# Reshaping a Nanobody Interface on a Putative Pre-16S rRNA Nuclease

The target is a putative pre-16S rRNA nuclease from Gammaproteobacteria, and the binder is a nanobody, a single antibody domain that meets its target mainly through three loops, CDR1, CDR2 and CDR3. Structures and binding outcomes alike were computed, not measured, so whether any of these designs really binds is unknown.

Target sequence: MIVIGLDFGLKHLGVSVGDTHSCVANPVGSIYSKSNNFFVKLDAIIRQWCPALIVIGMPLNADGTKQPLSGLVTQFGNQCKERYNLNIEYVDERWTTVEAKAQLFAEGGVKKLDKSLIDAASAQIILQQWFDINSRKS

Starting nanobody sequence: QVQLVESGGGLVRPGGSLRLSCAASGSISNIIYMGWYRQAPGKQRELVARILTIGLTDYADSVKGRFTISRDNAKNAVYLQMNSLKPEDTAVYYCNARILRDLPPDYWGQGTQVTVSS

Modelled complex:
Amino acid sequence: MIVIGLDFGLKHLGVSVGDTHSCVANPVGSIYSKSNNFFVKLDAIIRQWCPALIVIGMPLNADGTKQPLSGLVTQFGNQCKERYNLNIEYVDERWTTVEAKAQLFAEGGVKKLDKSLIDAASAQIILQQWFDINSRKS
Amino acid sequence: QVQLVESGGGLVRPGGSLRLSCAASGSISNIIYMGWYRQAPGKQRELVARILTIGLTDYADSVKGRFTISRDNAKNAVYLQMNSLKPEDTAVYYCNARILRDLPPDYWGQGTQVTVSS
């Protein structure tokens, strides 16, 4: 099944795509919205890939308590579920390692990336973590 | 099940320009992004530029500001406009496509030679 991974922020939405057969997450892009309304461009991505599942990164404090952004992520996820009639799953971002981020950036060398590339790579890491967790169940 | 056909390589003087083209055919609906890599003699293949599904571009630092990647969705083609060419840009340039669901996920063209020399 096709899965979309999202890195939610107040003005930027990182987007990734993968398939459960390959278990490989790929960057798609970054959506900018000054008003925090990503749905115009996200609708087109959902129509293109027809995913069965959306996965969203959940920012949490180290002790597992919610941050202010955590509530906005949940609210955004509920909007996606209602709009697209898709299941929404969350990935706990506390366990995303510095080594995993460094690995993805090292493929292009250690270099400055623009904000949109960083957002797309973050969404890729979130989705790859979801694949890694679910592949352990087999 | 994606075929990539490259064109546009050649010999050019320093400061000159070339435009590479790559047309994709076959199972093109599964393409996530396309791009260009290059390999100089005795060096590893390196990313030059790629264009992601929603138009986000990613360039190697050595070509930024000189090279421009673009996509024609109607033709399923990508182009690399190479301006202000330098001798260090001399390499075989490979078209690449990243495919959803395929293992391995990357498809490659046969390569086109670019030579920058006086």

Residues are numbered sequentially along each chain. In the starting model, CDR2 lay along the target strand containing P27, V28, G29 and S30. The binder's L52 and I54 touched that strand, I54 also reached I45 on a target helix, and L56 met S116 and L117. From CDR1, I32 contacted the target's V17, N26 and W49, while Y33 met P27. In CDR3, L100 lay against I2, G18, D19 and W49, R98 hydrogen-bonded to N26, and R101 formed a salt bridge with D19. Two more binder acids, D58 and D61, sat near the target's K111.

Each trial was built on the best design so far, called the parent.

## Trial 1: P104->A

The edit P104->A, in CDR3, was predicted to destabilize the complex, so the parent stayed as it was. Neither proline nor alanine had a steady contact with the target. The changes were in neighboring binder residues: R101 lost its salt bridge with the target's D19, and L103 lost its contact with S22. Proline restricts a loop's backbone more than alanine does, so the edit may have let this stretch shift.

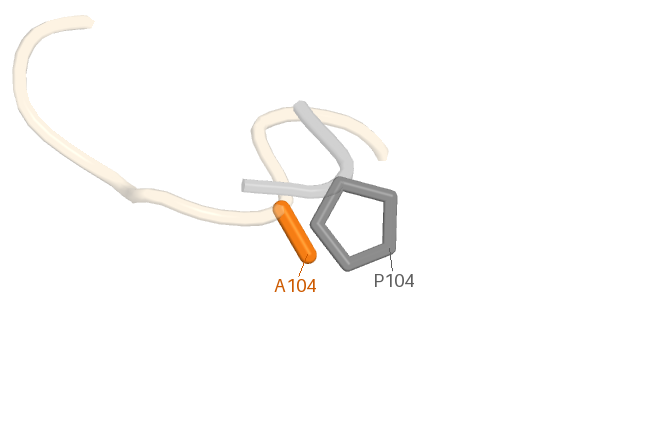
In this close-up of P104->A, the old side chain is gray and the new one orange, with blue reserved for target residues, none of which is close enough to be drawn. In every panel, a dashed line is a polar contact in that particular model; a bond that most other predictions lack is treated as absent in the text.

## Trial 2: I54->L

The edit I54->L, in the middle of CDR2, outperformed the parent in silico and was carried forward. Isoleucine had touched the target's V28, G29, S30 and I45. Leucine kept all of these except S30, and residue 54 now formed a backbone-to-backbone hydrogen bond with V28. Since both side chains are similarly greasy, that added bond may account for the gain.

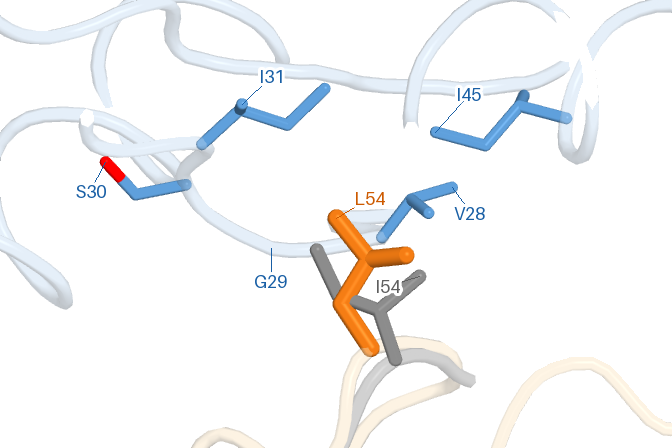
Close-up of I54->L with the target's V28, G29, S30, I31 and I45.

## Trial 3: N30->F + L56->R + R101->D

With N30->F in CDR1, L56->R in CDR2 and R101->D in CDR3, predicted affinity was far lower, and the parent was kept. In the parent, N30 only grazed the target's W49, L56 lay against S116 and L117, and R101 paired with D19. The variant had no reliable predicted placement, so its new contacts cannot be read. One likely problem is that R101->D set a negative charge where a positive one had faced the acidic D19, but the edits were not separated.

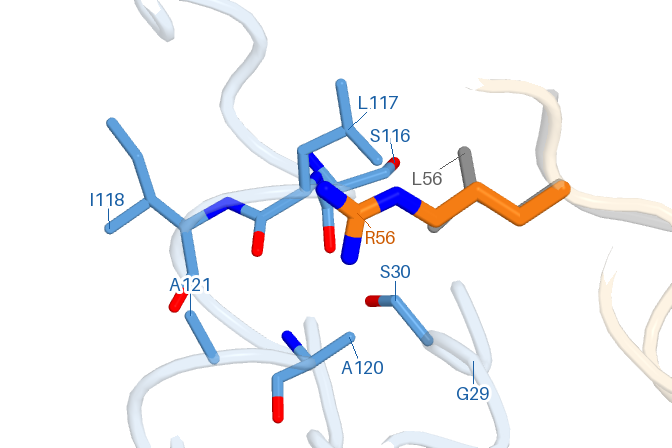
Close-up of L56->R, with the variant laid onto the earlier design's pose, near the target's G29, S30, S116, L117, I118, A120 and A121.

## Trial 4: S29->V + I32->L + L100->Y

The edits S29->V and I32->L in CDR1, joined by L100->Y in CDR3, sent computed binding down sharply, and the parent stood. Its S29 had made only slight contact with the target's W49. I32 touched V17, N26 and W49, and L100 touched I2, V17, G18, D19 and W49. The model found no dependable arrangement for the variant. Tyrosine is bulkier than leucine and may have fitted poorly at position 100, though either CDR1 edit could have contributed.

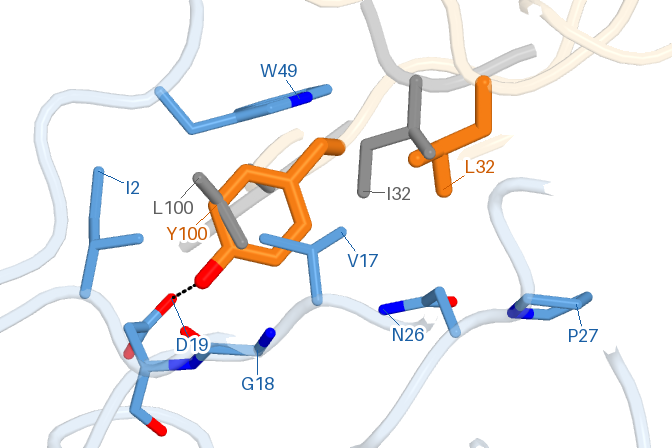
Close-up of I32->L and L100->Y with the target's I2, V17, G18, D19, N26, P27 and W49.

## Trial 5: D102->L + L103->R + P105->V

These three CDR3 edits, D102->L, L103->R and P105->V, underperformed the parent by a wide margin in silico and were dropped. L102 made faint contact with the target's D19 and H21, and R103 with D19, H21 and S22; V105, like P105, had no steady contact. Elsewhere in the binder, N30 gained contact with W49, but Y33 lost P27 and R101 lost D19, salt bridge included. With changes spread over two loops, the contacts do not single out a cause.

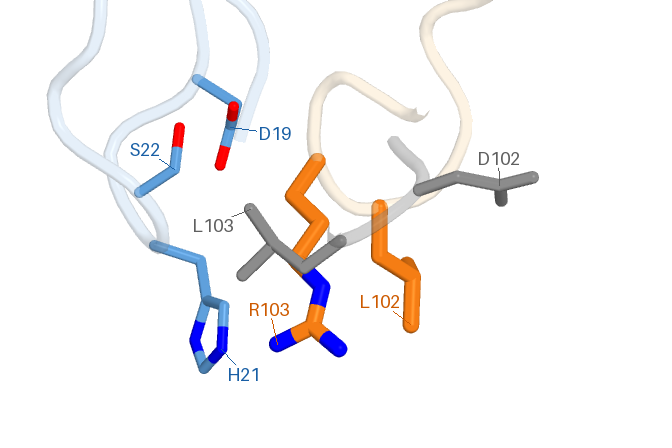
Close-up of D102->L and L103->R, with the old binder laid onto the new pose, near the target's D19, H21 and S22.

## Trial 6: T53->W + D102->R + L103->R

The combination of T53->W in CDR2 with D102->R and L103->R in CDR3 was predicted to stabilize the complex, and all three edits were carried forward. T53 had touched only the target's V28. W53 kept that contact, added A44, I45, Q48 and W49 on the neighboring helix, and formed a backbone-to-backbone hydrogen bond with V28. The backbone of the binder's S29 also bonded to Q48. R102 had no steady contact, and R103 only brushed S22. The broad aromatic side chain of tryptophan probably helped, but this trial alone could not prove it.

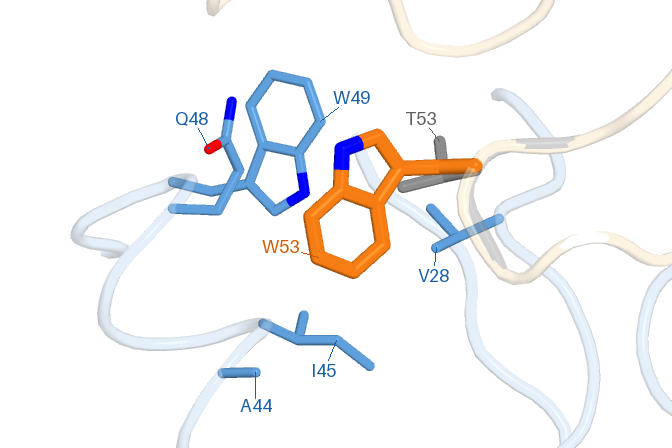
Close-up of T53->W with the target's V28, A44, I45, Q48 and W49.

## Trial 7: W53->T

The edit W53->T returned one CDR2 position to its starting residue while R102 and R103 stayed in place. Predicted affinity was lower, so W53 was retained. Threonine kept the contact and backbone bond with the target's V28 but lost A44, I45, Q48 and W49, and the S29 backbone bond to Q48 went too. P105 gained contact with V24. Threonine is probably too small to cover the helix, which supports a share for W53 in the previous gain.

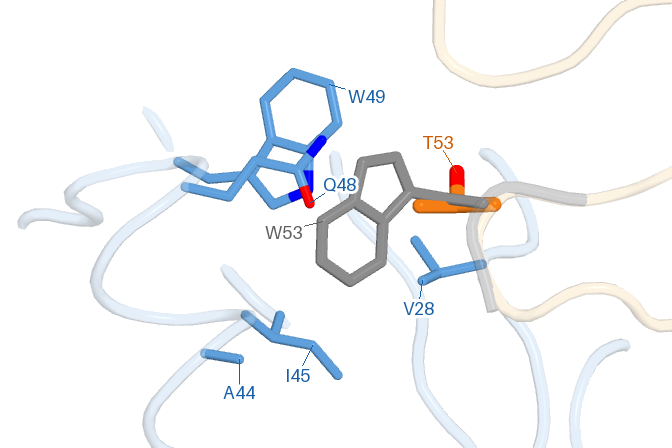
Close-up of W53->T with the target's V28, A44, I45, Q48 and W49.

## Trial 8: L54->Y + D58->Y + L100->N

Two CDR2 edits, L54->Y and D58->Y, were combined with L100->N in CDR3, and the complex was predicted to be strongly destabilized. The parent was unchanged. Its L54 held the target's V28, G29 and I45, D58 touched L117, and L100 met I2, V17, G18 and W49. No trustworthy pose emerged to show what replaced these contacts. Tyrosine may be too large for leucine's place at position 54, but the trial does not isolate it.

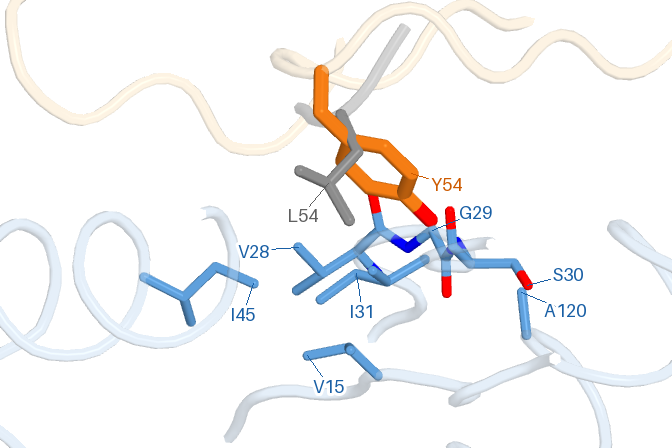
Close-up of L54->Y, with the variant laid onto the earlier design's pose, near the target's V15, V28, G29, S30, I31, I45 and A120.

## Trial 9: R50->S + L54->I + R98->Y

With R50->S and L54->I in CDR2 and R98->Y in CDR3, computed binding went down by a large amount, and none of the edits was kept. R50 had only grazed the target's P27, whereas R98 touched and hydrogen-bonded to N26. The new placement was too uncertain to interpret. L54->I undid the edit of trial 2, which may explain part of the drop; the shares of the other two are unknown.

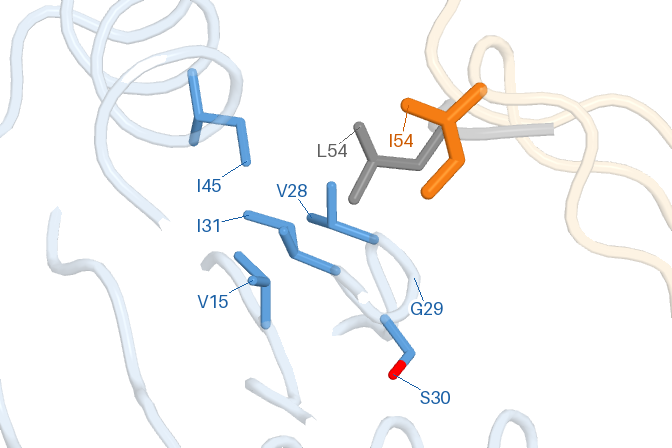
Close-up of L54->I, with the variant laid onto the earlier design's pose, near the target's V15, V28, G29, S30, I31 and I45.

## Trial 10: R101->H

The edit R101->H, in CDR3, left predicted affinity about level, and the parent was retained. Arginine had touched the target's I2 and D19 and formed a salt bridge with D19; histidine only skimmed D19. The charge pair may therefore contribute little to the computed binding.

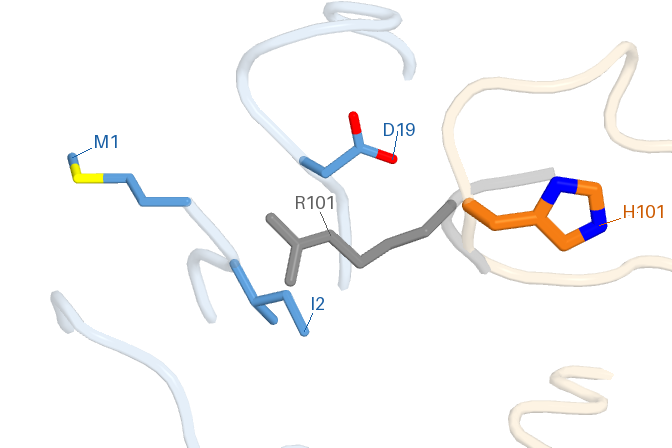
Close-up of R101->H with the target's M1, I2 and D19.

## Trial 11: N30->D + L56->E + L100->T

N30->D in CDR1, L56->E in CDR2 and L100->T in CDR3 together performed on a par with the parent in silico, and the parent was kept. D30 lost the faint contact with the target's W49. E56 gave up L117 but held G29 and S116, and its side chain hydrogen-bonded to the backbone of S30. T100 kept V17 and W49 while losing I2 and G18. The new polar bond may have offset lost greasy contact.

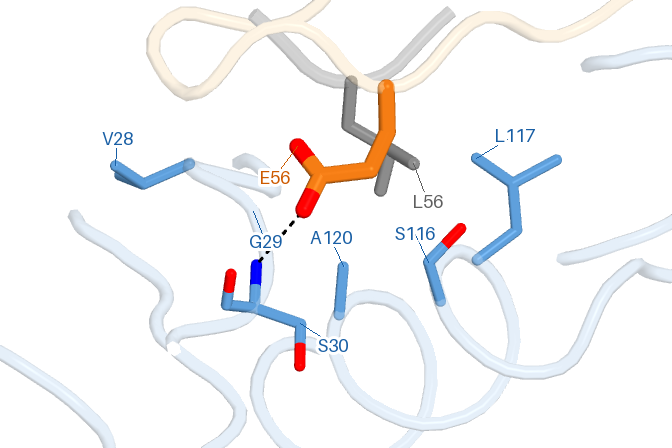
Close-up of L56->E with the target's V28, G29, S30, S116, L117 and A120.

## Trial 12: N30->S + I32->L + L56->I

The set of N30->S and I32->L in CDR1 with L56->I in CDR2 was predicted to destabilize the complex, leaving the parent in place. Yet the listed contacts were unchanged: residue 30 still grazed the target's W49, residue 32 still met V17, N26 and W49, and residue 56 still met G29, S116 and L117. The contacts do not explain this result.

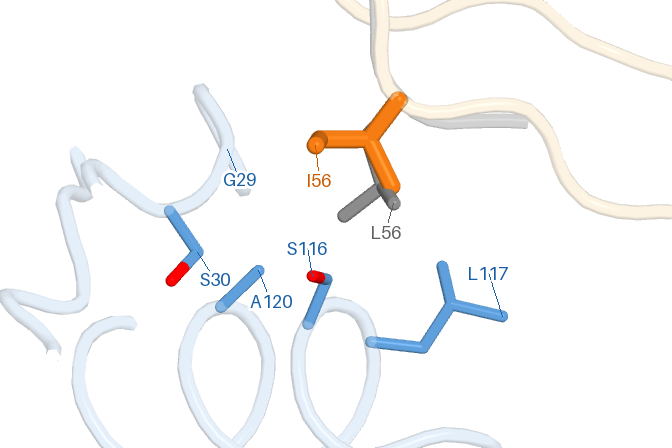
Close-up of L56->I with the target's G29, S30, S116, L117 and A120.

## Trial 13: S29->V + Y33->V + R50->M

S29->V and Y33->V in CDR1, together with R50->M in CDR2, gave a far lower predicted affinity, and the parent stood. V29 lost the backbone hydrogen bond to the target's Q48, and W53 lost I45. V33 still touched P27, M50 exchanged a faint contact with P27 for one with F105, and the R103 side chain bonded to the backbone of S22. These mixed changes do not clearly account for so large a fall.

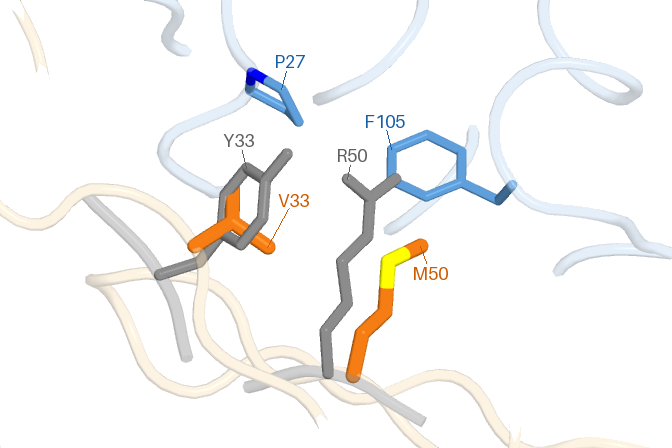
Close-up of Y33->V and R50->M with the target's P27 and F105.

## Trial 14: L52->R

The edit L52->R, in CDR2, underperformed badly in silico and was rejected. Leucine had rested against the target's P27 and V28; with arginine, no credible pose was obtained. A charged side chain is probably a poor match for this greasy patch, and here no other edit shares the blame.

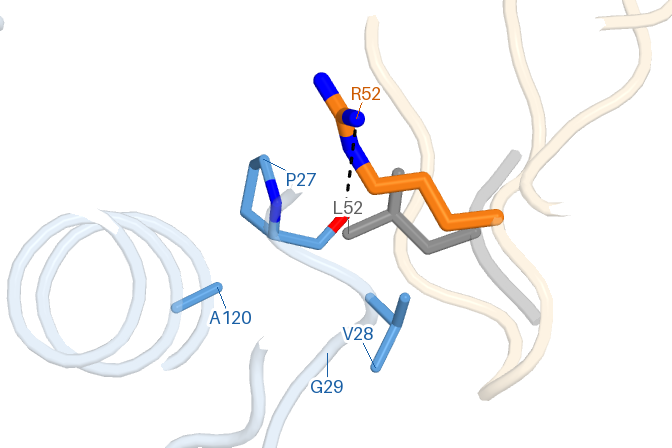
Close-up of L52->R with the target's P27, V28, G29 and A120.

## Trial 15: L54->M + T57->N + L100->G

L54->M and T57->N in CDR2, plus L100->G in CDR3, sent computed binding sharply down, and the parent remained. T57 had barely met the target's L117, while L54 and L100 both made broad contact. The variant's position could not be predicted reliably. Glycine has no side chain with which to replace leucine's contacts to I2, V17 and W49, a plausible but unisolated cause.

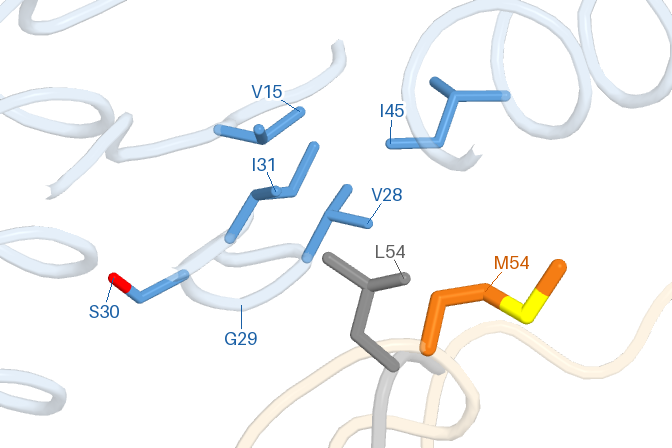
Close-up of L54->M, with the variant laid onto the earlier design's pose, near the target's V15, V28, G29, S30, I31 and I45.

## Trial 16: L54->Q

The edit L54->Q, in CDR2, was predicted to destabilize the complex strongly, and L54 was kept. Glutamine held its contact and backbone bond with the target's V28 but lost G29 and I45. Nearby, Y33 lost P27 and W53 lost its own backbone bond with V28. Glutamine's polar end probably suits this greasy site poorly.

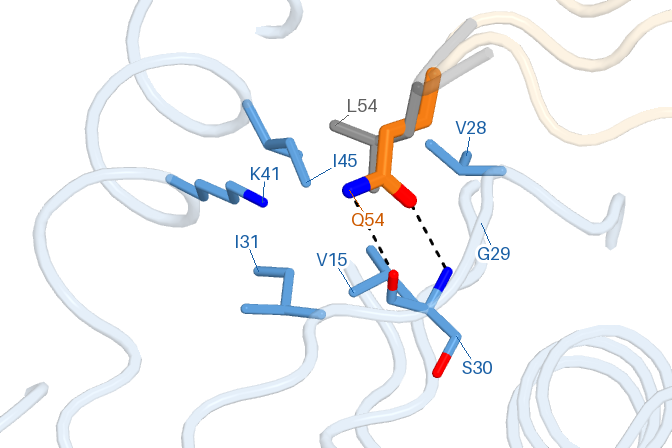
Close-up of L54->Q with the target's V15, V28, G29, S30, I31, K41 and I45.

## Trial 17: L56->T + P104->L + P105->V

L56->T in CDR2 joined P104->L and P105->V in CDR3, and the trio outperformed the parent in silico; all three edits were carried forward. T56 hydrogen-bonded to the target's S116 and kept L117, though not G29. L104 touched S22 and V24, where P104 had touched nothing steadily, and V105 made no steady contact. N30 gained W49 and L54 gained V15, while S29 lost its backbone bond to Q48, Y33 lost P27 and R101 lost I2. Leucine's new greasy contacts may have helped, but the edits were not separated.

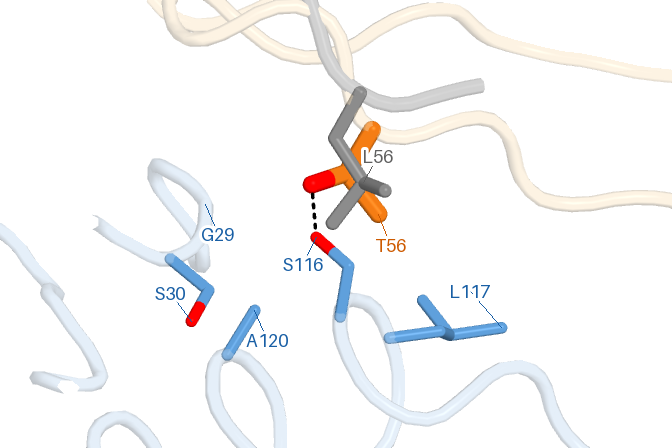
Close-up of L56->T with the target's G29, S30, S116, L117 and A120.

## The final design

The parent after trial 17 was the best design overall, with a predicted affinity far higher than that of the start. It carried T53->W, I54->L, L56->T, D102->R, L103->R, P104->L and P105->V, and its interface was predicted with confidence.

Final nanobody sequence: QVQLVESGGGLVRPGGSLRLSCAASGSISNIIYMGWYRQAPGKQRELVARILWLGTTDYADSVKGRFTISRDNAKNAVYLQMNSLKPEDTAVYYCNARILRRRLVDYWGQGTQVTVSS

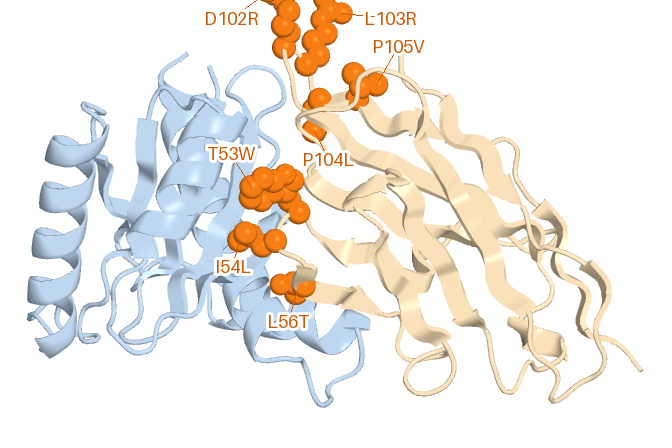
The whole final complex, with the target pale blue, the binder pale orange and the side chains that differ from the start shown as orange spheres.

## What this target wants from a binder

The predictions favor a CDR2 that lies along the target's P27 to S30 strand with greasy side chains. Position 52 calls for leucine, and arginine there failed on its own. Position 54 also favors leucine: isoleucine was weaker and glutamine much weaker in single edits, while tyrosine and methionine appeared only in failed combinations. Position 53 favors a broad aromatic, since tryptophan reaches the helix around I45, Q48 and W49 and threonine does not.

Position 56, facing S116 and L117, seems to accept polarity. Threonine came with a gain and glutamate with no change, while arginine appeared in a combination that failed badly.

In CDR3, leucine at position 100 meets I2, V17 and G18. Tyrosine, asparagine and glycine all came in failed groups, but a group with threonine held level, so the demand is not strict. At position 104, alanine lost ground alone, while leucine arrived with a gain. The salt bridge from R101 to D19 looks dispensable, though an acid facing D19 is best avoided. I32 and R98 keep steady contacts in the final model, but neither was tested alone, and the separate effects of R102, R103 and V105 remain unknown.